The target is a DUF306 domain-containing protein from Rhabdobacter roseus.

Target sequence: MKSTKYLVLALLALLLGCRREQEVSPEALKPLVGRWQLVAYEQNQGGVRTWVEVPAAEALILQVRFDGVLLDGQGLAWCCAPPAIQLNGTLIDIIPRAEVPRNLICDLADCMGCATLDLDLDADTLLLTSCNGGQMRYARVR

Starting nanobody binder, numbered sequentially along the chain: EVQLVESGGGLVQAGGSLRLSCVASGIKTMSISLAWYRQPPGNERDWVATIDLFNTFYADSVKGRFTVSRDNAKNTLYLQMNSLEPEDTATYYCWDERRKIWGQGTLVTVSS

Computed backbone of the complex, before any changes:
């Protein structure tokens, strides 16, 4: 009686702890999921950092899949995507839950090998900072 | 008027190095995606390298020997060419993908 009840409570606690493995875009990822359009990037001009606006006709698309996998506008793997992100300061490992469509152009890429990307999400605005400090601003696509 | 002007070409011995520059004038900023192409004598224009905000991409023939970079403060695209071979002899062009404009080209001749 006593040992069995203790074992059942321990199993329930383990199951509650495992709720973080749920793939429905873990709670932290849900606001990030979707399509994002590049609207600006930071540029250094004469030692002054300025933001350069990207016209909508030339916009690059970032897709964030339900499991956090980063895809380009054609739904193919984002080149040099790191295995983890820092979303609003929280480290999240990107563990694919479905096939990641291969992007053959990435075989030509010379990747920096960033361990993470910094993603600062505020409602429908996403600021992406690479490990070398390059910054890009995205807007959610409706 | 928007212009791209390449420089840094010349005659170099095999095994040598050159650094090409492409300066944009008449614009505030160069595009996100910039590329180098080359046209060997009597041949088609071939892609060499591309740089965007995150990544660099290289043709297999130059990977490990050439490095593309950019300096946004100077509106300048660079190509560092090391371990040059006679097969690298070509006129090198910079390309602005968004604006669909070419530079005038700079000739690189690699002698054995």

All structures and outcomes described here come from computation, and none has been measured in an experiment.

## Design 1: K28->R and T29->L

With K28->R and T29->L in the binder's CDR1, predicted affinity is far lower than for the starting sequence, which remains the parent sequence. Binder K28 has no stable partner, while T29 rests against target V52. The variant cannot be placed reliably on the target, so its contacts offer no explanation.

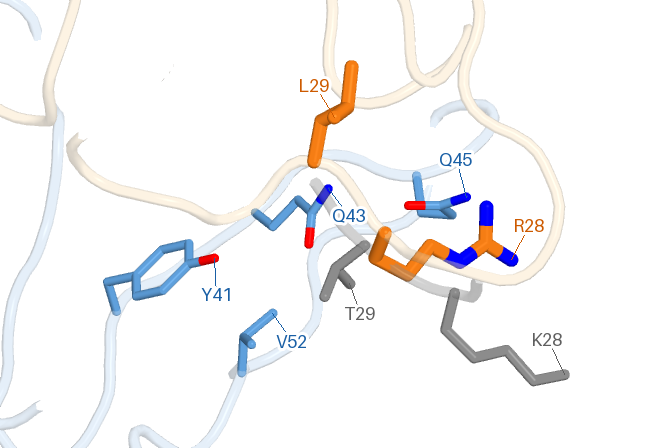
K28->R and T29->L overlaid on the parent pose near target Y41, Q43, Q45 and V52, with old side chains gray, new ones orange and target residues blue. These views use one predicted model apiece and draw its polar contacts as dashes; only those that persist from model to model count as bonds in the text.

## Design 2: L53->K and F57->I

The CDR2 mutations L53->K and F57->I come out far behind in the prediction and are dropped. In the parent sequence, L53 lies against target Y41, and F57 fills a nonpolar patch of target C79, I105, L108 and A109. No dependable binding mode emerges for the variant, and either the new charge or the lost ring could be responsible.

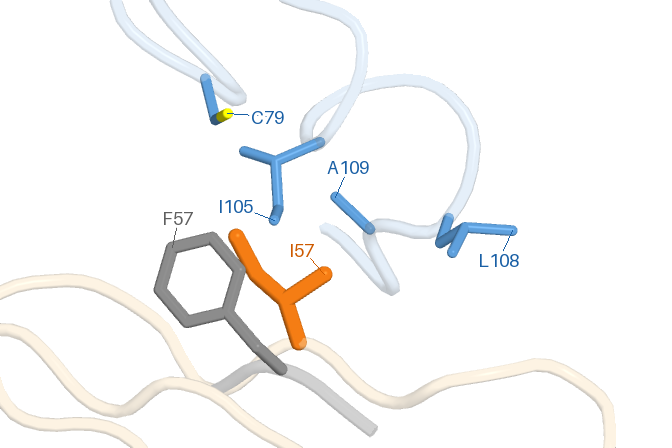
F57->I beside target C79, I105, L108 and A109.

## Design 3: F57->M

F57->M alone gives a much lower predicted affinity, so the parent sequence stands. The binder's placement again becomes uncertain. Methionine is hydrophobic but flexible, which suggests that the patch around target I105 and L108 needs the broad, rigid face of a ring.

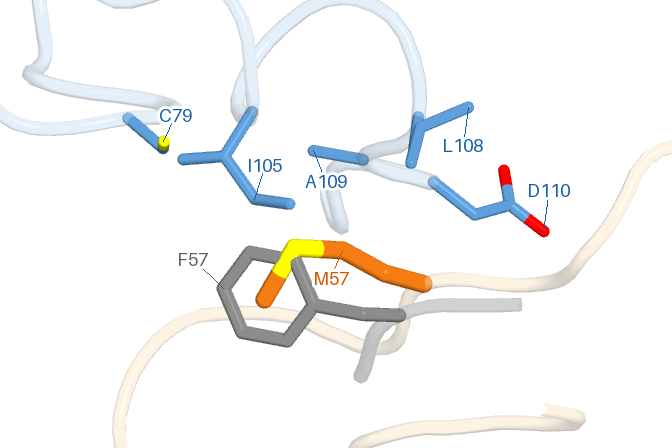
F57->M with target C79, I105, L108, A109 and D110.

## Design 4: N55->T and R98->Y

N55->T in CDR2 and R98->Y in CDR3 together come out ahead in the prediction, and both enter the parent sequence. Binder N55 sits against target C80, whereas T55 only grazes C80 and A109. Binder Y98 lies against target E58, as the arginine does, and binder F54 gains contact with target G134. A ring may cover the glutamate's carbon chain better, but the two mutations cannot be separated here.

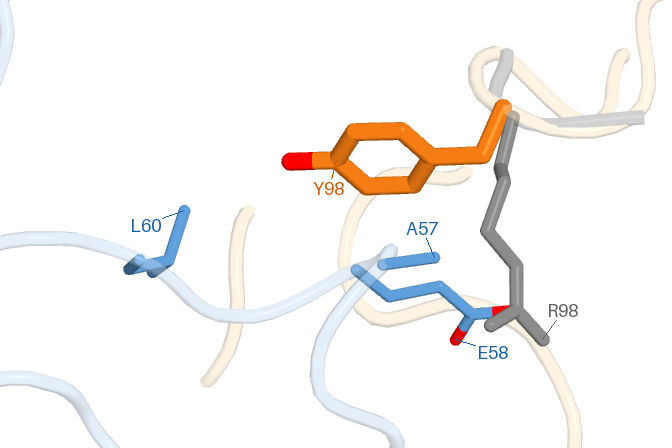
R98->Y near target A57, E58 and L60, with the old binder overlaid on the new pose.

## Design 5: F57->Y

After F57->Y, predicted affinity is about the same, and the parent sequence keeps F57. Tyrosine meets the same target residues: C79, I105, L108 and A109. The ring appears to be what counts, with the added hydroxyl bringing no evident benefit.

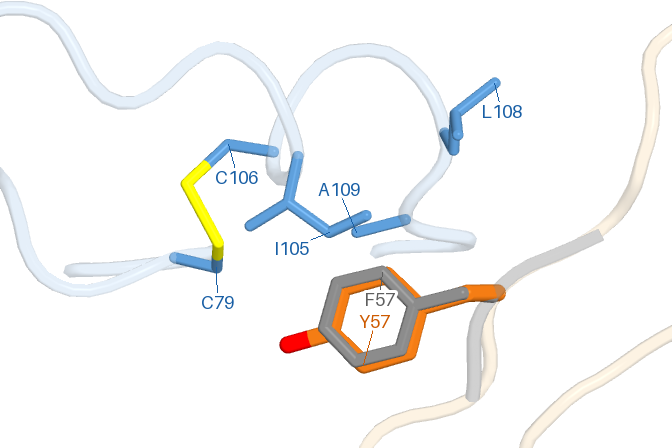
F57->Y among target C79, I105, C106, L108 and A109.

## Design 6: S31->K and Y98->R

Combining S31->K with the reversion Y98->R puts the design far behind in the prediction, and neither is kept. Binder position 31 still just brushes target E58, and position 98 still rests on it, but binder I32 loses target Y41. Although both new side chains are positive, neither forms a salt bridge with E58. Placing opposite charges close together does not guarantee that they pair.

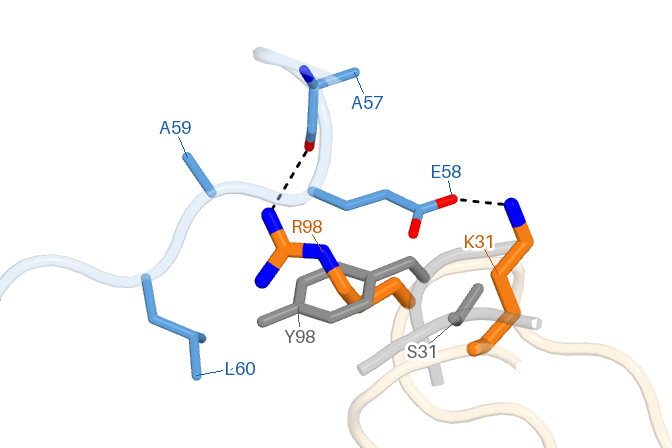
Y98->R and S31->K beside target A57, E58, A59 and L60.

## Design 7: F57->V

For F57->V, predicted affinity is far lower, and the parent sequence is unchanged. The variant has no reliable modelled position. Valine is short and branches next to the backbone, so it probably cannot span the surface from target C79 to L108 that phenylalanine covers.

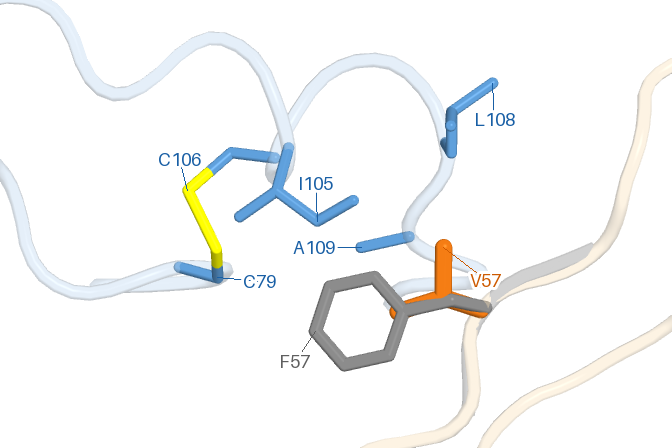
F57->V overlaid on the parent pose, with target C79, I105, C106, L108 and A109.

## Design 8: F57->L and Y98->L

The pair F57->L and Y98->L falls far behind in the prediction and is discarded. It removes the rings facing target I105 and E58, and no trustworthy complex results. Losing binder F57 could be enough, given the methionine and valine results, though L98 may contribute.

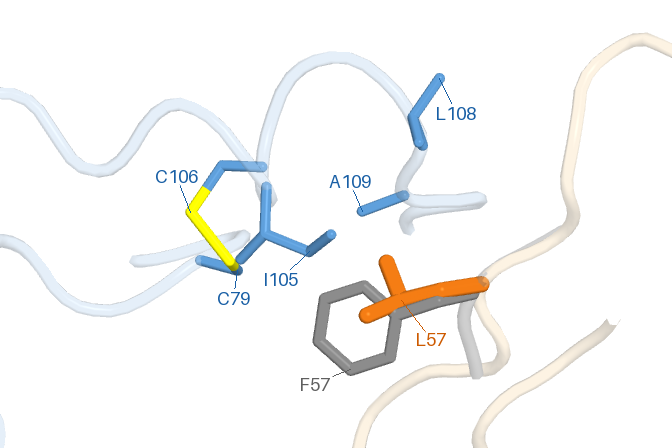
F57->L against target C79, I105, C106, L108 and A109.

## Design 9: I32->W and T55->A

With I32->W and T55->A, predicted affinity is much lower, so the parent sequence stays. Binder I32 touches target Y41 and L60, while W32 keeps Y41 but trades L60 for G134 and M136. Binder A55 settles against target C80.

The binder also shifts. Its F54 moves from target G134 and M136 to W78, C80 and P82, and its Y58 loses a backbone hydrogen bond with target L108. The bulky tryptophan may force this displacement, although it is not tested alone.

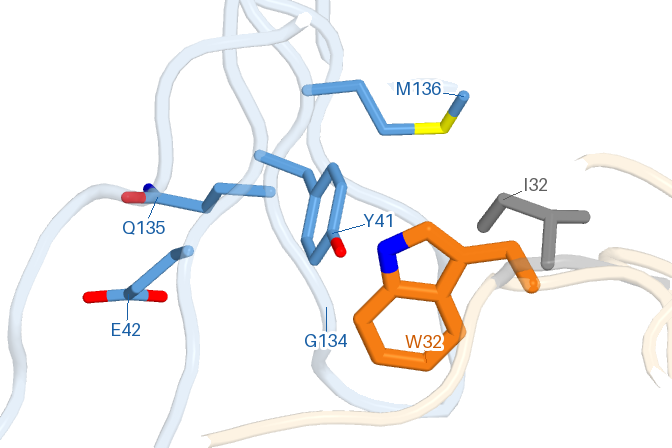
I32->W near target Y41, G134 and M136, with the old binder overlaid on the new pose.

## Design 10: Y58->R

Y58->R in CDR2 gives a higher predicted affinity and joins the parent sequence. The tyrosine merely lies against target D110, whereas arginine forms a salt bridge with it and preserves the backbone hydrogen bond to target L108. Binder T56 also gains a hydrogen bond to D110. These polar interactions apparently outweigh the contacts lost between binder T29 and target V52, and between binder I32 and target Y41.

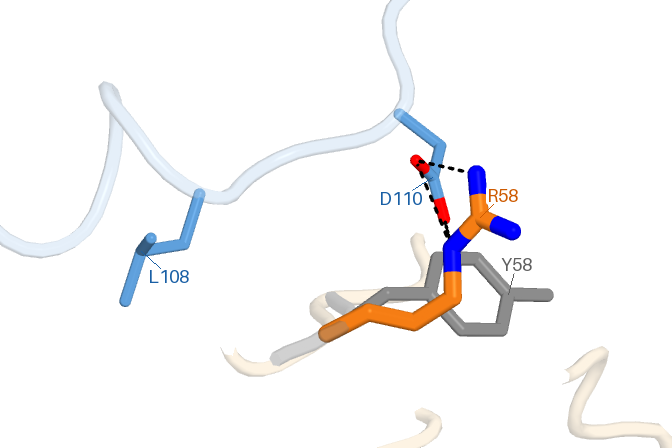
Y58->R with target L108 and D110.

## Design 11: L53->R

L53->R comes out roughly level in the prediction and is not adopted. Binder L53 contacts target L38, Y41 and M136. Arginine keeps L38 and M136, gives up Y41 and hydrogen bonds to target Y138, while binder Y98 loses target A57. The arginine's long carbon chain probably stands in for leucine, with gains and losses cancelling. This tolerance of charge points to F57->I as the likelier problem in design 2.

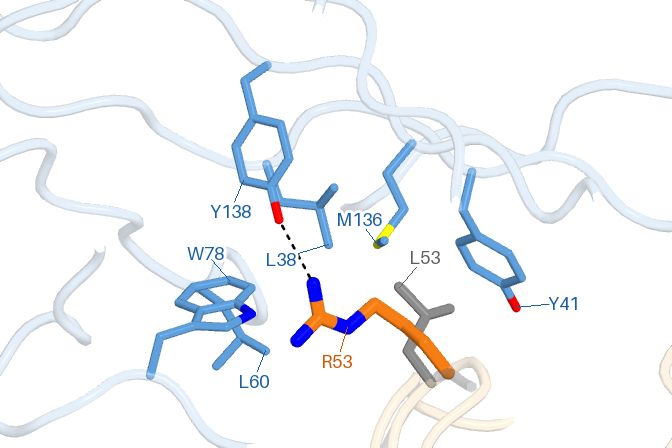
L53->R among target L38, Y41, M136 and Y138.

## Design 12: D52->E and Y98->F

When D52->E accompanies Y98->F, predicted affinity is higher, and both pass into the parent sequence. Binder D52 scarcely reaches target L60, but glutamate, one carbon longer, rests against it. Binder F98 keeps target E58 while losing A57, and binder I32 regains target Y41. The extra reach at position 52 is a plausible cause, but removing the hydroxyl at position 98 may also matter.

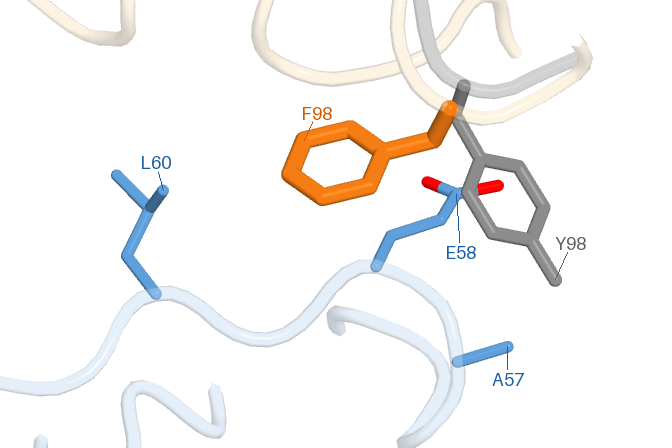
Y98->F beside target A57, E58 and L60.

## Design 13: T56->H and F98->H

T56->H with F98->H comes out behind in the prediction, leaving the parent sequence as it is. Binder T56 holds target D110 through a backbone pairing and a further hydrogen bond. H56 keeps the pairing but replaces the other bond with simple packing, while binder H98 still lies against target E58. The lost bond may explain the decline, as may the more polar ring at position 98.

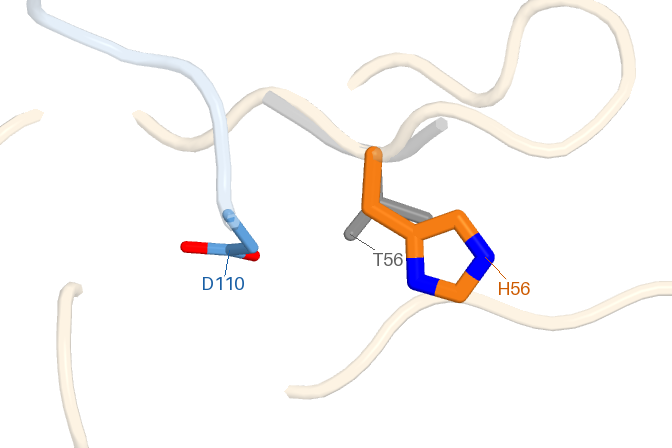
T56->H next to target D110.

## Design 14: T56->Y

On its own, T56->Y makes predicted affinity far lower, and threonine is retained. Only the backbone hydrogen bond to target D110 survives, without even the packing that histidine offers. Tyrosine's hydroxyl probably sits too far from the backbone to do the job of threonine's.

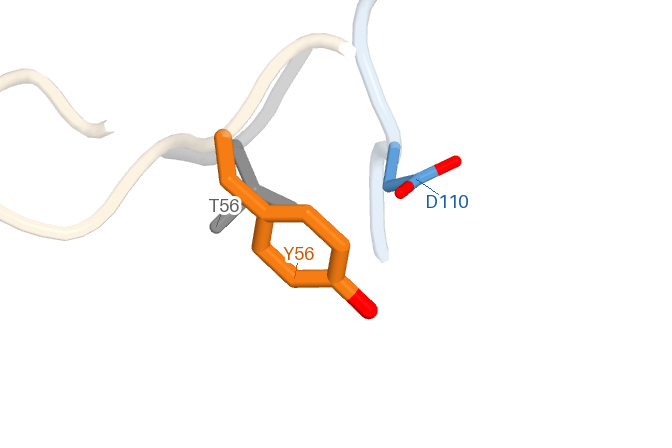
T56->Y next to target D110.

## Design 15: L53->F and F98->L

L53->F and F98->L land far behind in the prediction and are not carried forward. Binder F53 keeps target L38 and M136 but exchanges Y41 for L60, and binder L98 only skims target E58 and L60. The binder shifts, its I32 losing target V54 and its F54 losing target Y41 and G134. Extra bulk at position 53, the missing ring at position 98, or both could be responsible.

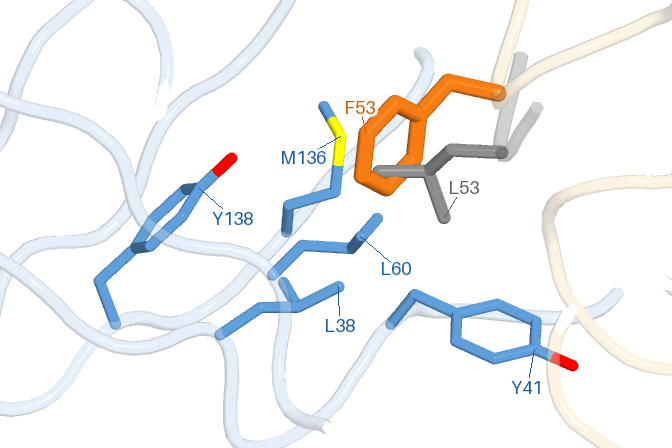
L53->F among target L38, Y41, L60, M136 and Y138.

## What the predictions favor

The best overall is design 12, which carries D52->E, N55->T, Y58->R and R98->F and has a far higher predicted affinity than the starting nanobody.

Final sequence: EVQLVESGGGLVQAGGSLRLSCVASGIKTMSISLAWYRQPPGNERDWVATIELFTTFRADSVKGRFTVSRDNAKNTLYLQMNSLEPEDTATYYCWDEFRKIWGQGTLVTVSS

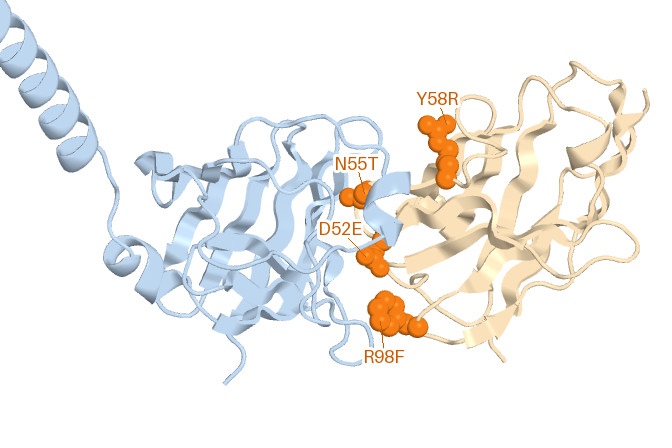
The final complex, with the target pale blue, the binder pale orange and the side chains that differ from the start as orange spheres.

CDR2 carries much of the modelled interface. The predictions favor phenylalanine or tyrosine at binder position 57, against target C79, I105, L108 and A109. On either side, they favor threonine at 56 and arginine at 58, which pair with the target backbone and engage target D110 through a hydrogen bond and a salt bridge.

Binder I32, L53 and F54 together cover the surface around target Y41, L60 and M136, with arginine tolerated at 53. The best design also sets binder E52 against target L60 and an aromatic ring at 98 against target E58, although these choices, like T55, are supported only by paired mutations.

The predictions argue most clearly against a nonaromatic residue at binder position 57 or a tyrosine at 56. With less certainty, they disfavor larger rings at 32 and 53, which appear in designs where the binder slips out of position, and leucine, histidine or arginine at 98.